# Designing a minibinder against UPF0102 protein X474_05150

A cysteine on a β-strand, with its backbone open to hydrogen bonding, marks this site on UPF0102 protein X474_05150 from Desulfarculaceae. A helix and nearby loops surround it with largely nonpolar side chains.

Target sequence: MAGRIPQKRGTLAEKWVAAQLIKAGYTIEATNRRLGGGEIDIICLDGPVLVFLEVKSRSRNQYGLPEEAVDQHKRARLINAATAYLAQREGPVPLCRFDVAAVQMEQGRPQALRLIKDAFRPGD

Starting binder, 63 residues: MLTKKEKIEKKRKLLKEKAKKIAKLGKEAKKAAGTDPKKYHELYKEALITATEYQGILAEVDQ

The two are predicted to dock like this:
């Protein structure tokens, strides 16, 4: 099947995060969208705010905050993908935010979610 | 020295300006659609930048 339907082929961690966000009152708008030369793991609504979310998973025995940072090349790809998404999205441009979901994996299973809101902004 | 109320009011005025900018950029991008692909992309990129700045300022006034 060609990639005409870009959602539904995310990792276990990404699917689990989407479920946690729904429980927390977010609306999932898209998953695994490939556009503008990049990919966005989850696109969701936190009330009126359109959130572009990167999912990062790590084992429980790994300690350190640098894996939660989004490097400059990844930021550029996310910004380009988000730009392309806004251009095709109907309606006025909403408030926007880029978040990171840090997922602690244990024995291949997601165990805990730490949501880092406003993890970076374009132009940083 | 600005009071807390004056700082919040200044931020609310900035929010109003950014909301107007986002709407203007979206309108201009629609004019460029199908005729100037580079401008179309750049206008939406600037709208995205402004929309994230707006969200950041709004979060500050809600605290």
């Amino acid at each position: 099947m060609a990639g005409r339907i870009p959602q539904k082929r995310g990792t276990l961690a990404e699917k689990w995060v989407a479920a946690q966000l729904i429980k927390a009152g977010y609306t999932i708008e898209a998953t695994n969208r490939r556009l503008g030369g990049g990919e966005i793991d989850i696109i969701c609504l936190d009330g009126p705010v359109l959130v572009f979310l990167e999912v990062k998973s790590r084992s429980r025995n790994q300690y350190g905050l640098p894996e939660e940072a989004v490097d400059q090349h990844k930021r550029a790809r996310l910004i380009n993908a988000a730009t392309a998404y806004l251009a095709q999205r109907e309606g006025p441009v909403p408030l926007c935010r880029f978040d990171v979901a840090a997922v602690q994996m244990e024995q291949g299973r997601p165990q805990a979610l730490r949501l880092i809101k406003d993890a970076f902004r374009p132009g940083d | 020295m600005l009071t807390k109320k004056e700082k919040i009011e200044k931020k609310r005025k900035l929010l109003k300006e950014k909301a107007k900018k986002i709407a203007k950029l979206g309108k201009e991008a629609k004019k460029a659609a199908g005729t100037d692909p580079k401008k179309y992309h750049e206008l939406y990129k600037e709208a995205l930048i402004t929309a994230t700045e707006y969200q950041g300022i709004l979060a500050e006034v809600d605290q």

Each effect reported here rests on a computed model of the interface, and neither structures nor outcomes are measured.

The binder meets the target mainly through its second helix, which runs from the target helix bearing I79 to A87 across the strand bearing C96, R97 and F98. All swaps fall in that second helix unless noted. Each mutant is compared with the parent sequence, meaning the best design up to that point.

## 1. Q55N

Q55N is predicted to bind more weakly. Binder Q55 lies against the target's V49, L95 and R97. Asparagine keeps the amide but is one carbon shorter, and it reaches V49 and R97 while losing L95. Leaving that leucine less covered probably accounts for the loss.

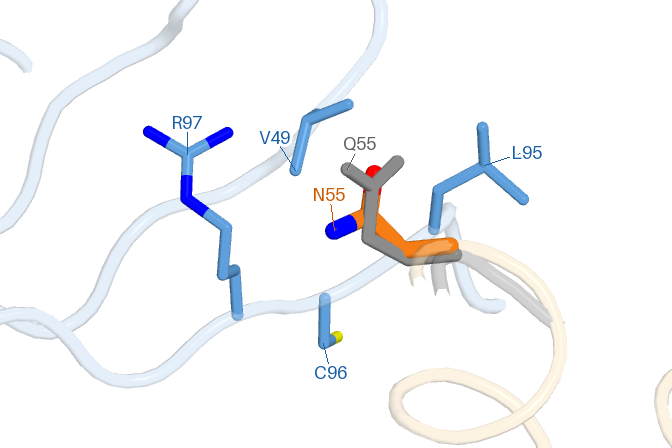
Q55N beside target V49, L95, C96 and R97, with the old side chain in gray, the new one in orange and the target's residues in blue. Throughout, dashed lines are the polar contacts of just the one model drawn; only those that persist from model to model count as bonds in the text.

## 2. I22L/I49V/G56E

With I22L/I49V/G56E, computed binding goes down. In the first helix, L22 touches target V93 just as isoleucine does. The valine at binder position 49 keeps target P122 and adds G123, though binder L48 loses P122. Where glycine only grazes target R121, E56 forms a salt bridge with it, but also sits near the like charge of target D118. That repulsion may offset the bridge, although the swaps cannot be judged separately.

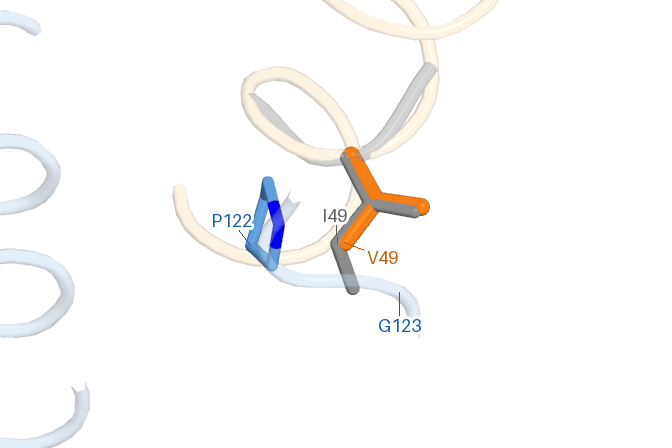
The binder's I49V swap next to target P122 and G123.

## 3. A47I/Q55V

A47I/Q55V brings a large predicted loss, and the model no longer places the binder reliably. In the parent sequence, A47 rests against target V93 and Q55 spans target V49, L95 and R97. Both replacements branch at the β-carbon, which suits a helix less well and adds bulk near the backbone. Either could be responsible.

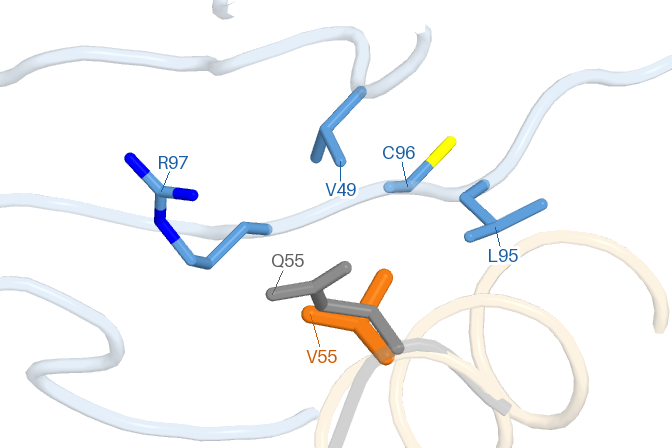
Q55V laid onto the parent's pose, near target V49, L95, C96 and R97.

## 4. Q55N/L58Y/D62L

Q55N/L58Y/D62L is predicted to bind more tightly. N55 again keeps target V49 and R97 and gives up L95. This time the ring of binder Y58 settles against L95, which the old leucine hardly reaches. Position 62 has no lasting target contact as either aspartate or leucine.

Since Q55N alone is a predicted loss, the gain appears to depend on one or both of the other swaps. Tyrosine covering L95 is the more direct explanation, but it is not tested alone. This mutant becomes the parent sequence.

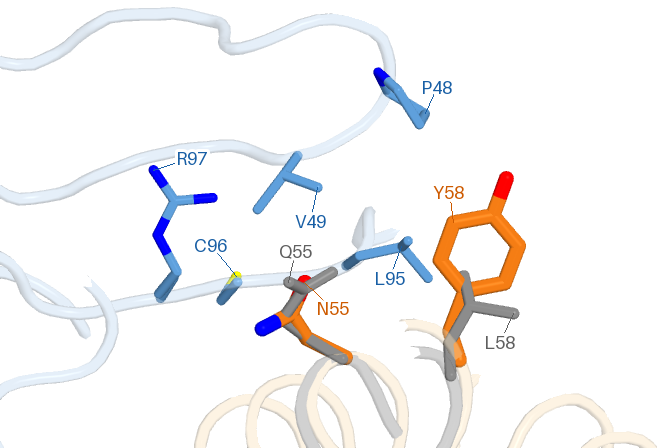
Q55N and L58Y with target P48, V49, L95, C96 and R97.

## 5. A51L/N55L

For A51L/N55L, predicted binding is much weaker, with no dependable bound structure. Binder A51 nestles against target L95 and C96 and shares a backbone hydrogen bond with C96. So close an approach probably leaves little room for leucine. N55L also removes a polar amide beside target R97, which may contribute.

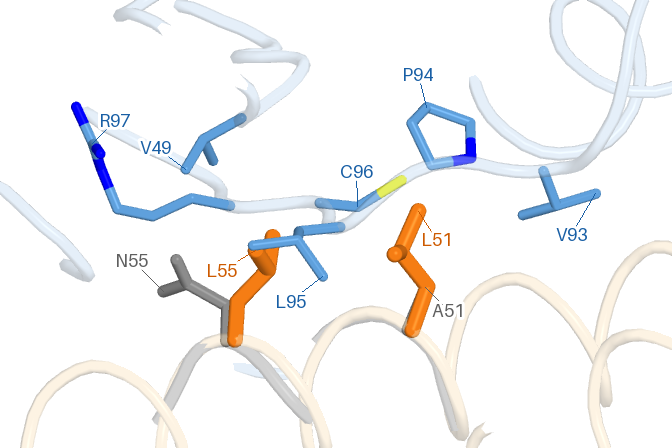
N55L and A51L superimposed on the parent's pose, with target V49 and V93 through R97.

## 6. A47I/L48D/Y54H

Computed binding drops sharply with A47I/L48D/Y54H, and the binder's placement becomes uncertain. In the parent sequence, L48 fills a nonpolar pocket lined by target I79, A82, L86, C96, F98 and P122. Burying aspartate there would strip water from a charge without giving it a partner. That is a likely cause, but the mutant also enlarges the residue facing target V93 and shrinks the ring that Y54 lays on target L95.

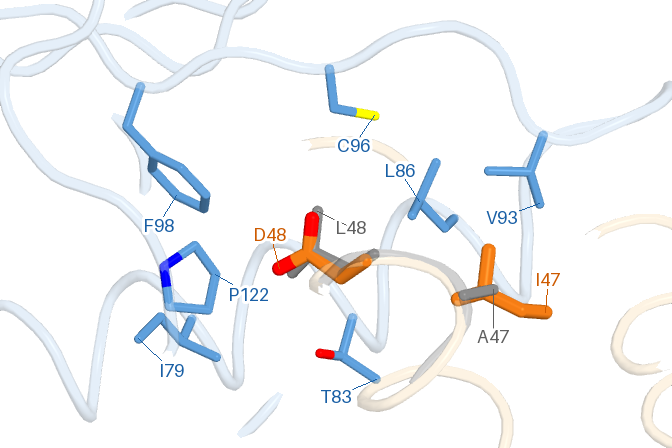
L48D and A47I on the parent's pose, among target I79, T83, L86, V93, C96, F98 and P122.

## 7. Y40F/N55L

Y40F/N55L is predicted to bind far more weakly and yields no trustworthy complex. Binder Y40 leans on target A87 and hydrogen-bonds to its backbone, and phenylalanine lacks the hydroxyl for such a bond. N55L, shared with mutant 5, again puts a hydrocarbon next to target R97. Its recurrence makes it a suspect without isolating it.

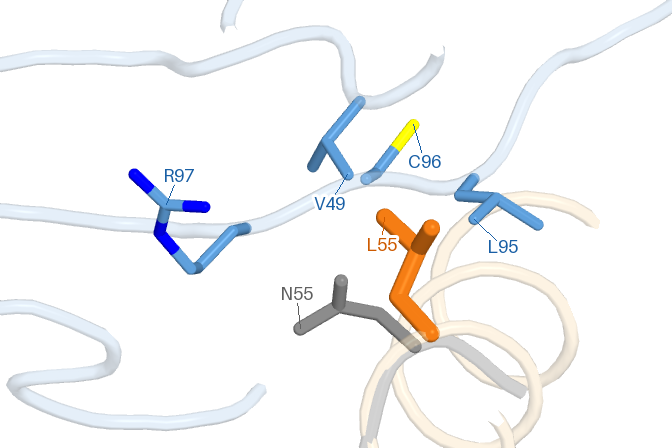
N55L set on the parent's pose beside target V49, L95, C96 and R97.

## 8. Y40W/L48K

The Y40W/L48K pair gives a steep predicted loss, leaving the binding mode unresolved. Tryptophan needs more space than tyrosine beside target A87. Lysine would carry a positive charge into the pocket that binder L48 fills between target L86 and F98. Together with mutant 6, this suggests that the pocket accepts neither sign of charge.

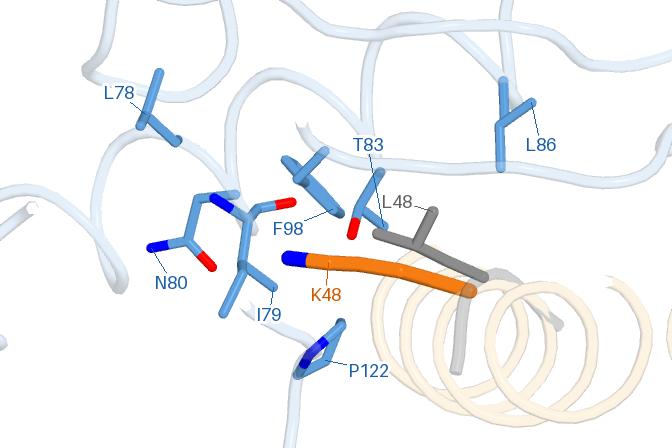
L48K overlaid on the parent's pose, with target L78, I79, N80, T83, L86, F98 and P122.

## 9. Y40Q

Y40Q leaves predicted binding about the same. Glutamine only brushes target A87, giving up the tyrosine's close contact and hydrogen bond. Elsewhere, binder K30 gains a hydrogen bond to the backbone of target G91, while L48 loses target P122 and A51 loses its backbone bond to target C96. These changes may balance out, but the ring at position 40 seems dispensable. The parent sequence is kept.

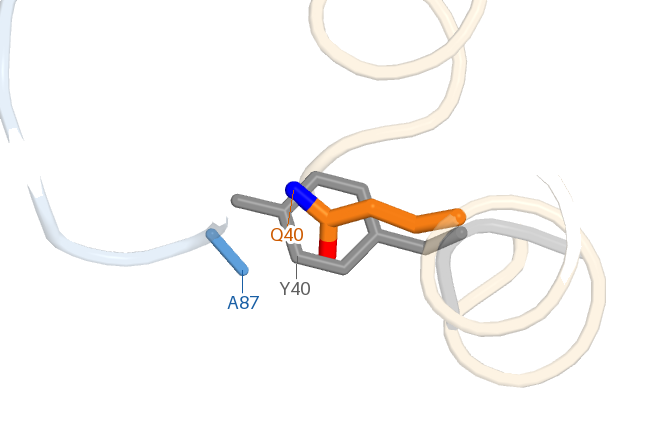
Y40Q next to target A87.

## 10. A51K

With A51K, computed binding falls a long way, and the model cannot settle on a bound arrangement. This single swap isolates position 51, where alanine sits tight against target L95 and C96. A long, charged lysine probably holds the helix away from the strand. The result with leucine in mutant 5 also fits a limit on size.

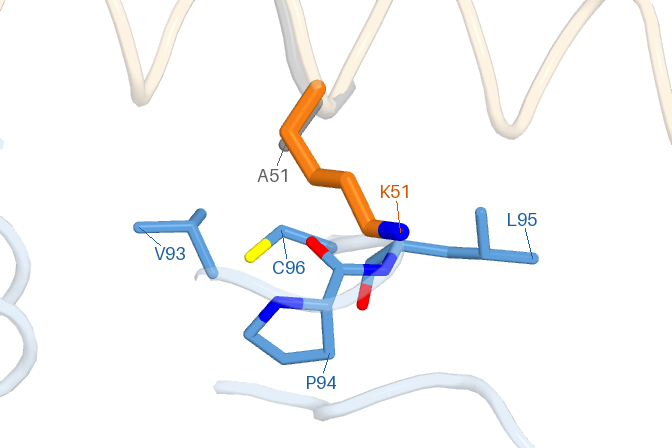
A51K placed on the parent's pose against target V93, P94, L95 and C96.

## 11. K45S/T52W/N55F

K45S/T52W/N55F is predicted to bind much more weakly, and its contacts cannot be assigned reliably. In the parent sequence, K45 lies along target I79, T52 fits among target C96, F98 and P122, and N55 meets target V49 and R97. Serine offers less to I79, while the two new rings may crowd the strand.

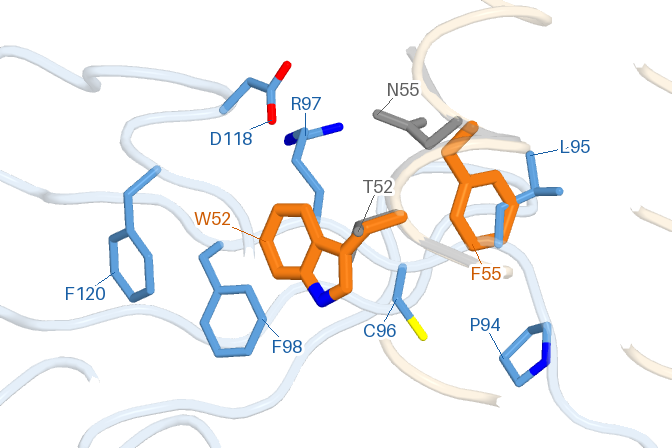
N55F and T52W laid onto the parent's pose, with target P94 through F98, D118 and F120.

## 12. K45Y/L48W

K45Y/L48W produces a large predicted loss and no convincing docked structure. Tryptophan keeps binder position 48 hydrophobic, but may be too big for the pocket formed around target L86, F98 and P122. Tyrosine also replaces a flexible lysine with a rigid ring beside target I79, so the cause remains open.

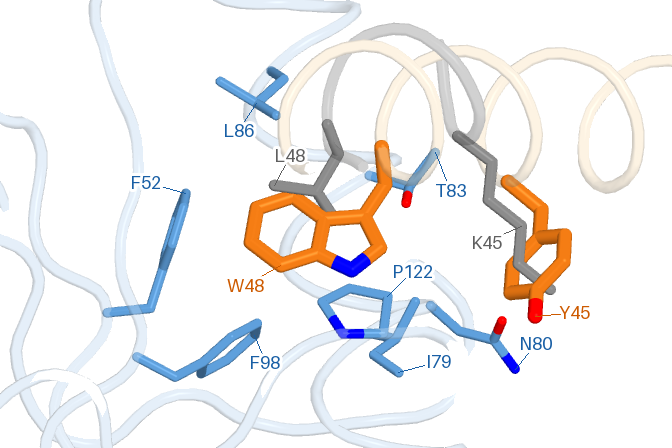
L48W and K45Y with target F52, I79, N80, T83, L86, F98 and P122.

## 13. A47Q

For A47Q, predicted binding is stronger. Glutamine touches target V93, as alanine does, while binder I22 loses V93 and Y40 loses its hydrogen bond to target A87. The contacts do not explain the gain. Possibly the unbranched side chain covers more of the valine while leaving its amide in water. A47Q joins the parent sequence.

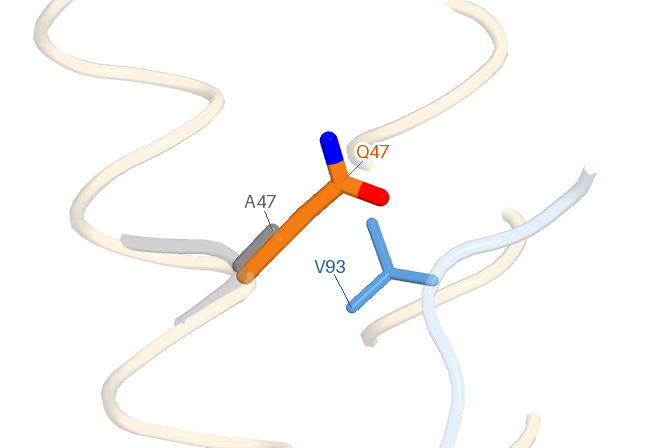
A47Q beside target V93.

## 14. K45Q/T52Y

K45Q/T52Y sends computed binding far down, and the binder has no well-defined position. Glutamine could plausibly keep some of the lysine's contact with target I79. Tyrosine is much larger than the threonine tucked against target C96, F98 and P122. As with tryptophan in mutant 11, crowding at position 52 is a reasonable inference, though both mutants also change K45.

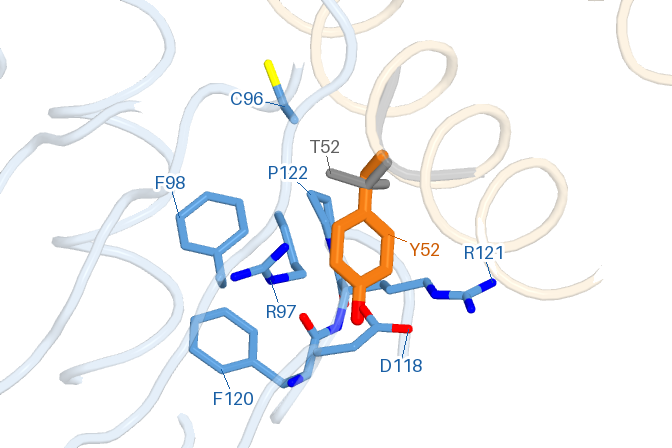
T52Y superimposed on the parent's pose, with target C96, R97, F98, D118, F120, R121 and P122.

## 15. Y40D/L48P

Predicted binding is far weaker for Y40D/L48P, with no credible complex to inspect. Aspartate replaces the ring against target A87 with a short, charged group. Proline at binder position 48 would both underfill the nonpolar pocket and interrupt the helix's backbone hydrogen bonds, making it the likelier cause.

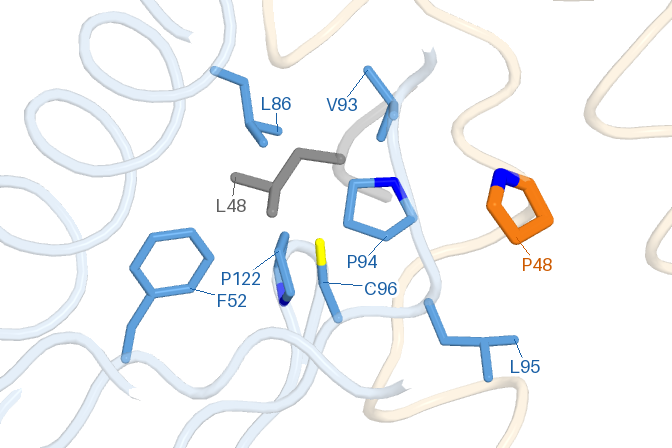
L48P on the parent's pose, near target F52, L86, V93 through C96, and P122.

## 16. Y40K/Y54A

Y40K/Y54A is a predicted gain. K40 keeps only a glancing contact with target A87, and A54 likewise with target L95, where each tyrosine sits snugly. Meanwhile binder Y58 gains target P48, I22 regains target V93, and Y44 loses V93. Removing the rings may let the helix settle differently, but the contacts give no firm explanation, and neither swap can take the credit alone. Both enter the parent sequence.

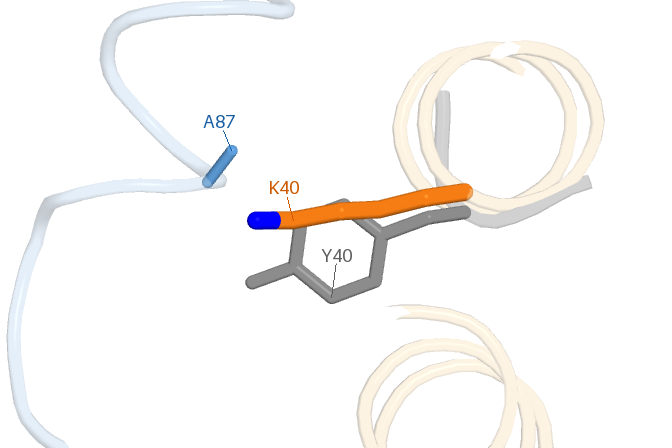
Y40K alongside target A87.

## 17. Q47L/L48R/N55K

Q47L/L48R/N55K is predicted to bind far more weakly, and the model finds no reliable way to dock it. Arginine would bring a large, charged group into the pocket held by binder L48. Lysine at 55 would face the like charge of target R97, and leucine removes the amide beside target V93. Any of these could contribute.

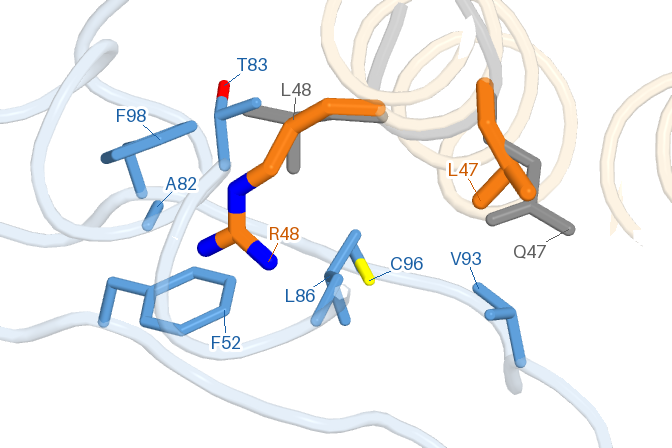
L48R and Q47L overlaid on the parent's pose, with target F52, A82, T83, L86, V93, C96 and F98.

## What this target wants from a binder

The best design overall is mutant 16, which carries Y40K/A47Q/Y54A/Q55N/L58Y/D62L. It is predicted to bind much more tightly than the starting binder, with a confidently modelled interface.

Final sequence: MLTKKEKIEKKRKLLKEKAKKIAKLGKEAKKAAGTDPKKKHELYKEQLITATEANGIYAEVLQ

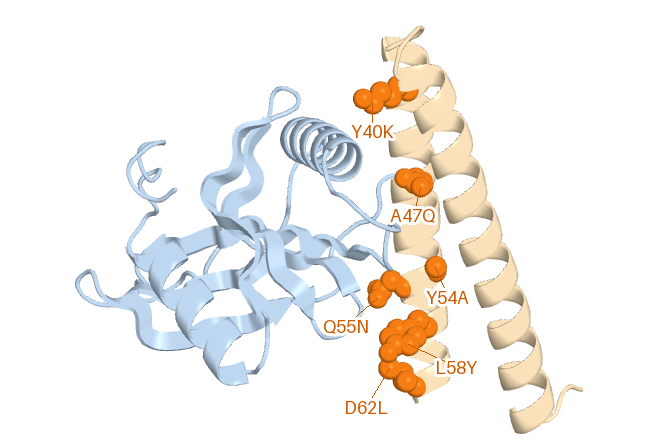
The final complex, with the target in pale blue, the binder in pale orange and the side chains that differ from the start as orange spheres.

The predictions favor a helix with a compact core at binder positions 48, 51 and 52. Leucine at 48 fills the pocket of target A82, L86, C96, F98 and P122. Alanine at 51 allows a close approach to target L95 and C96, and threonine at 52 fits against C96, F98 and P122. Charge, proline or tryptophan at 48, long side chains at 51 and rings at 52 all accompany large predicted losses, although only A51K is tested alone.

Around that core, the predictions favor glutamine at 47 against target V93, and an amide at 55 beside target R97. Asparagine serves there in a design where binder Y58 covers target P48, V49 and L95. Every mutant with a hydrophobic residue or lysine at 55 fares poorly in the predictions, always alongside other swaps.

Binder I22, H41, Y44, K45 and I49 complete the rim, meeting target V93, T83, L86 with A87, I79 and P122, respectively. The tyrosines at 40 and 54 can go, since the predictions favor lysine and alanine there as a pair.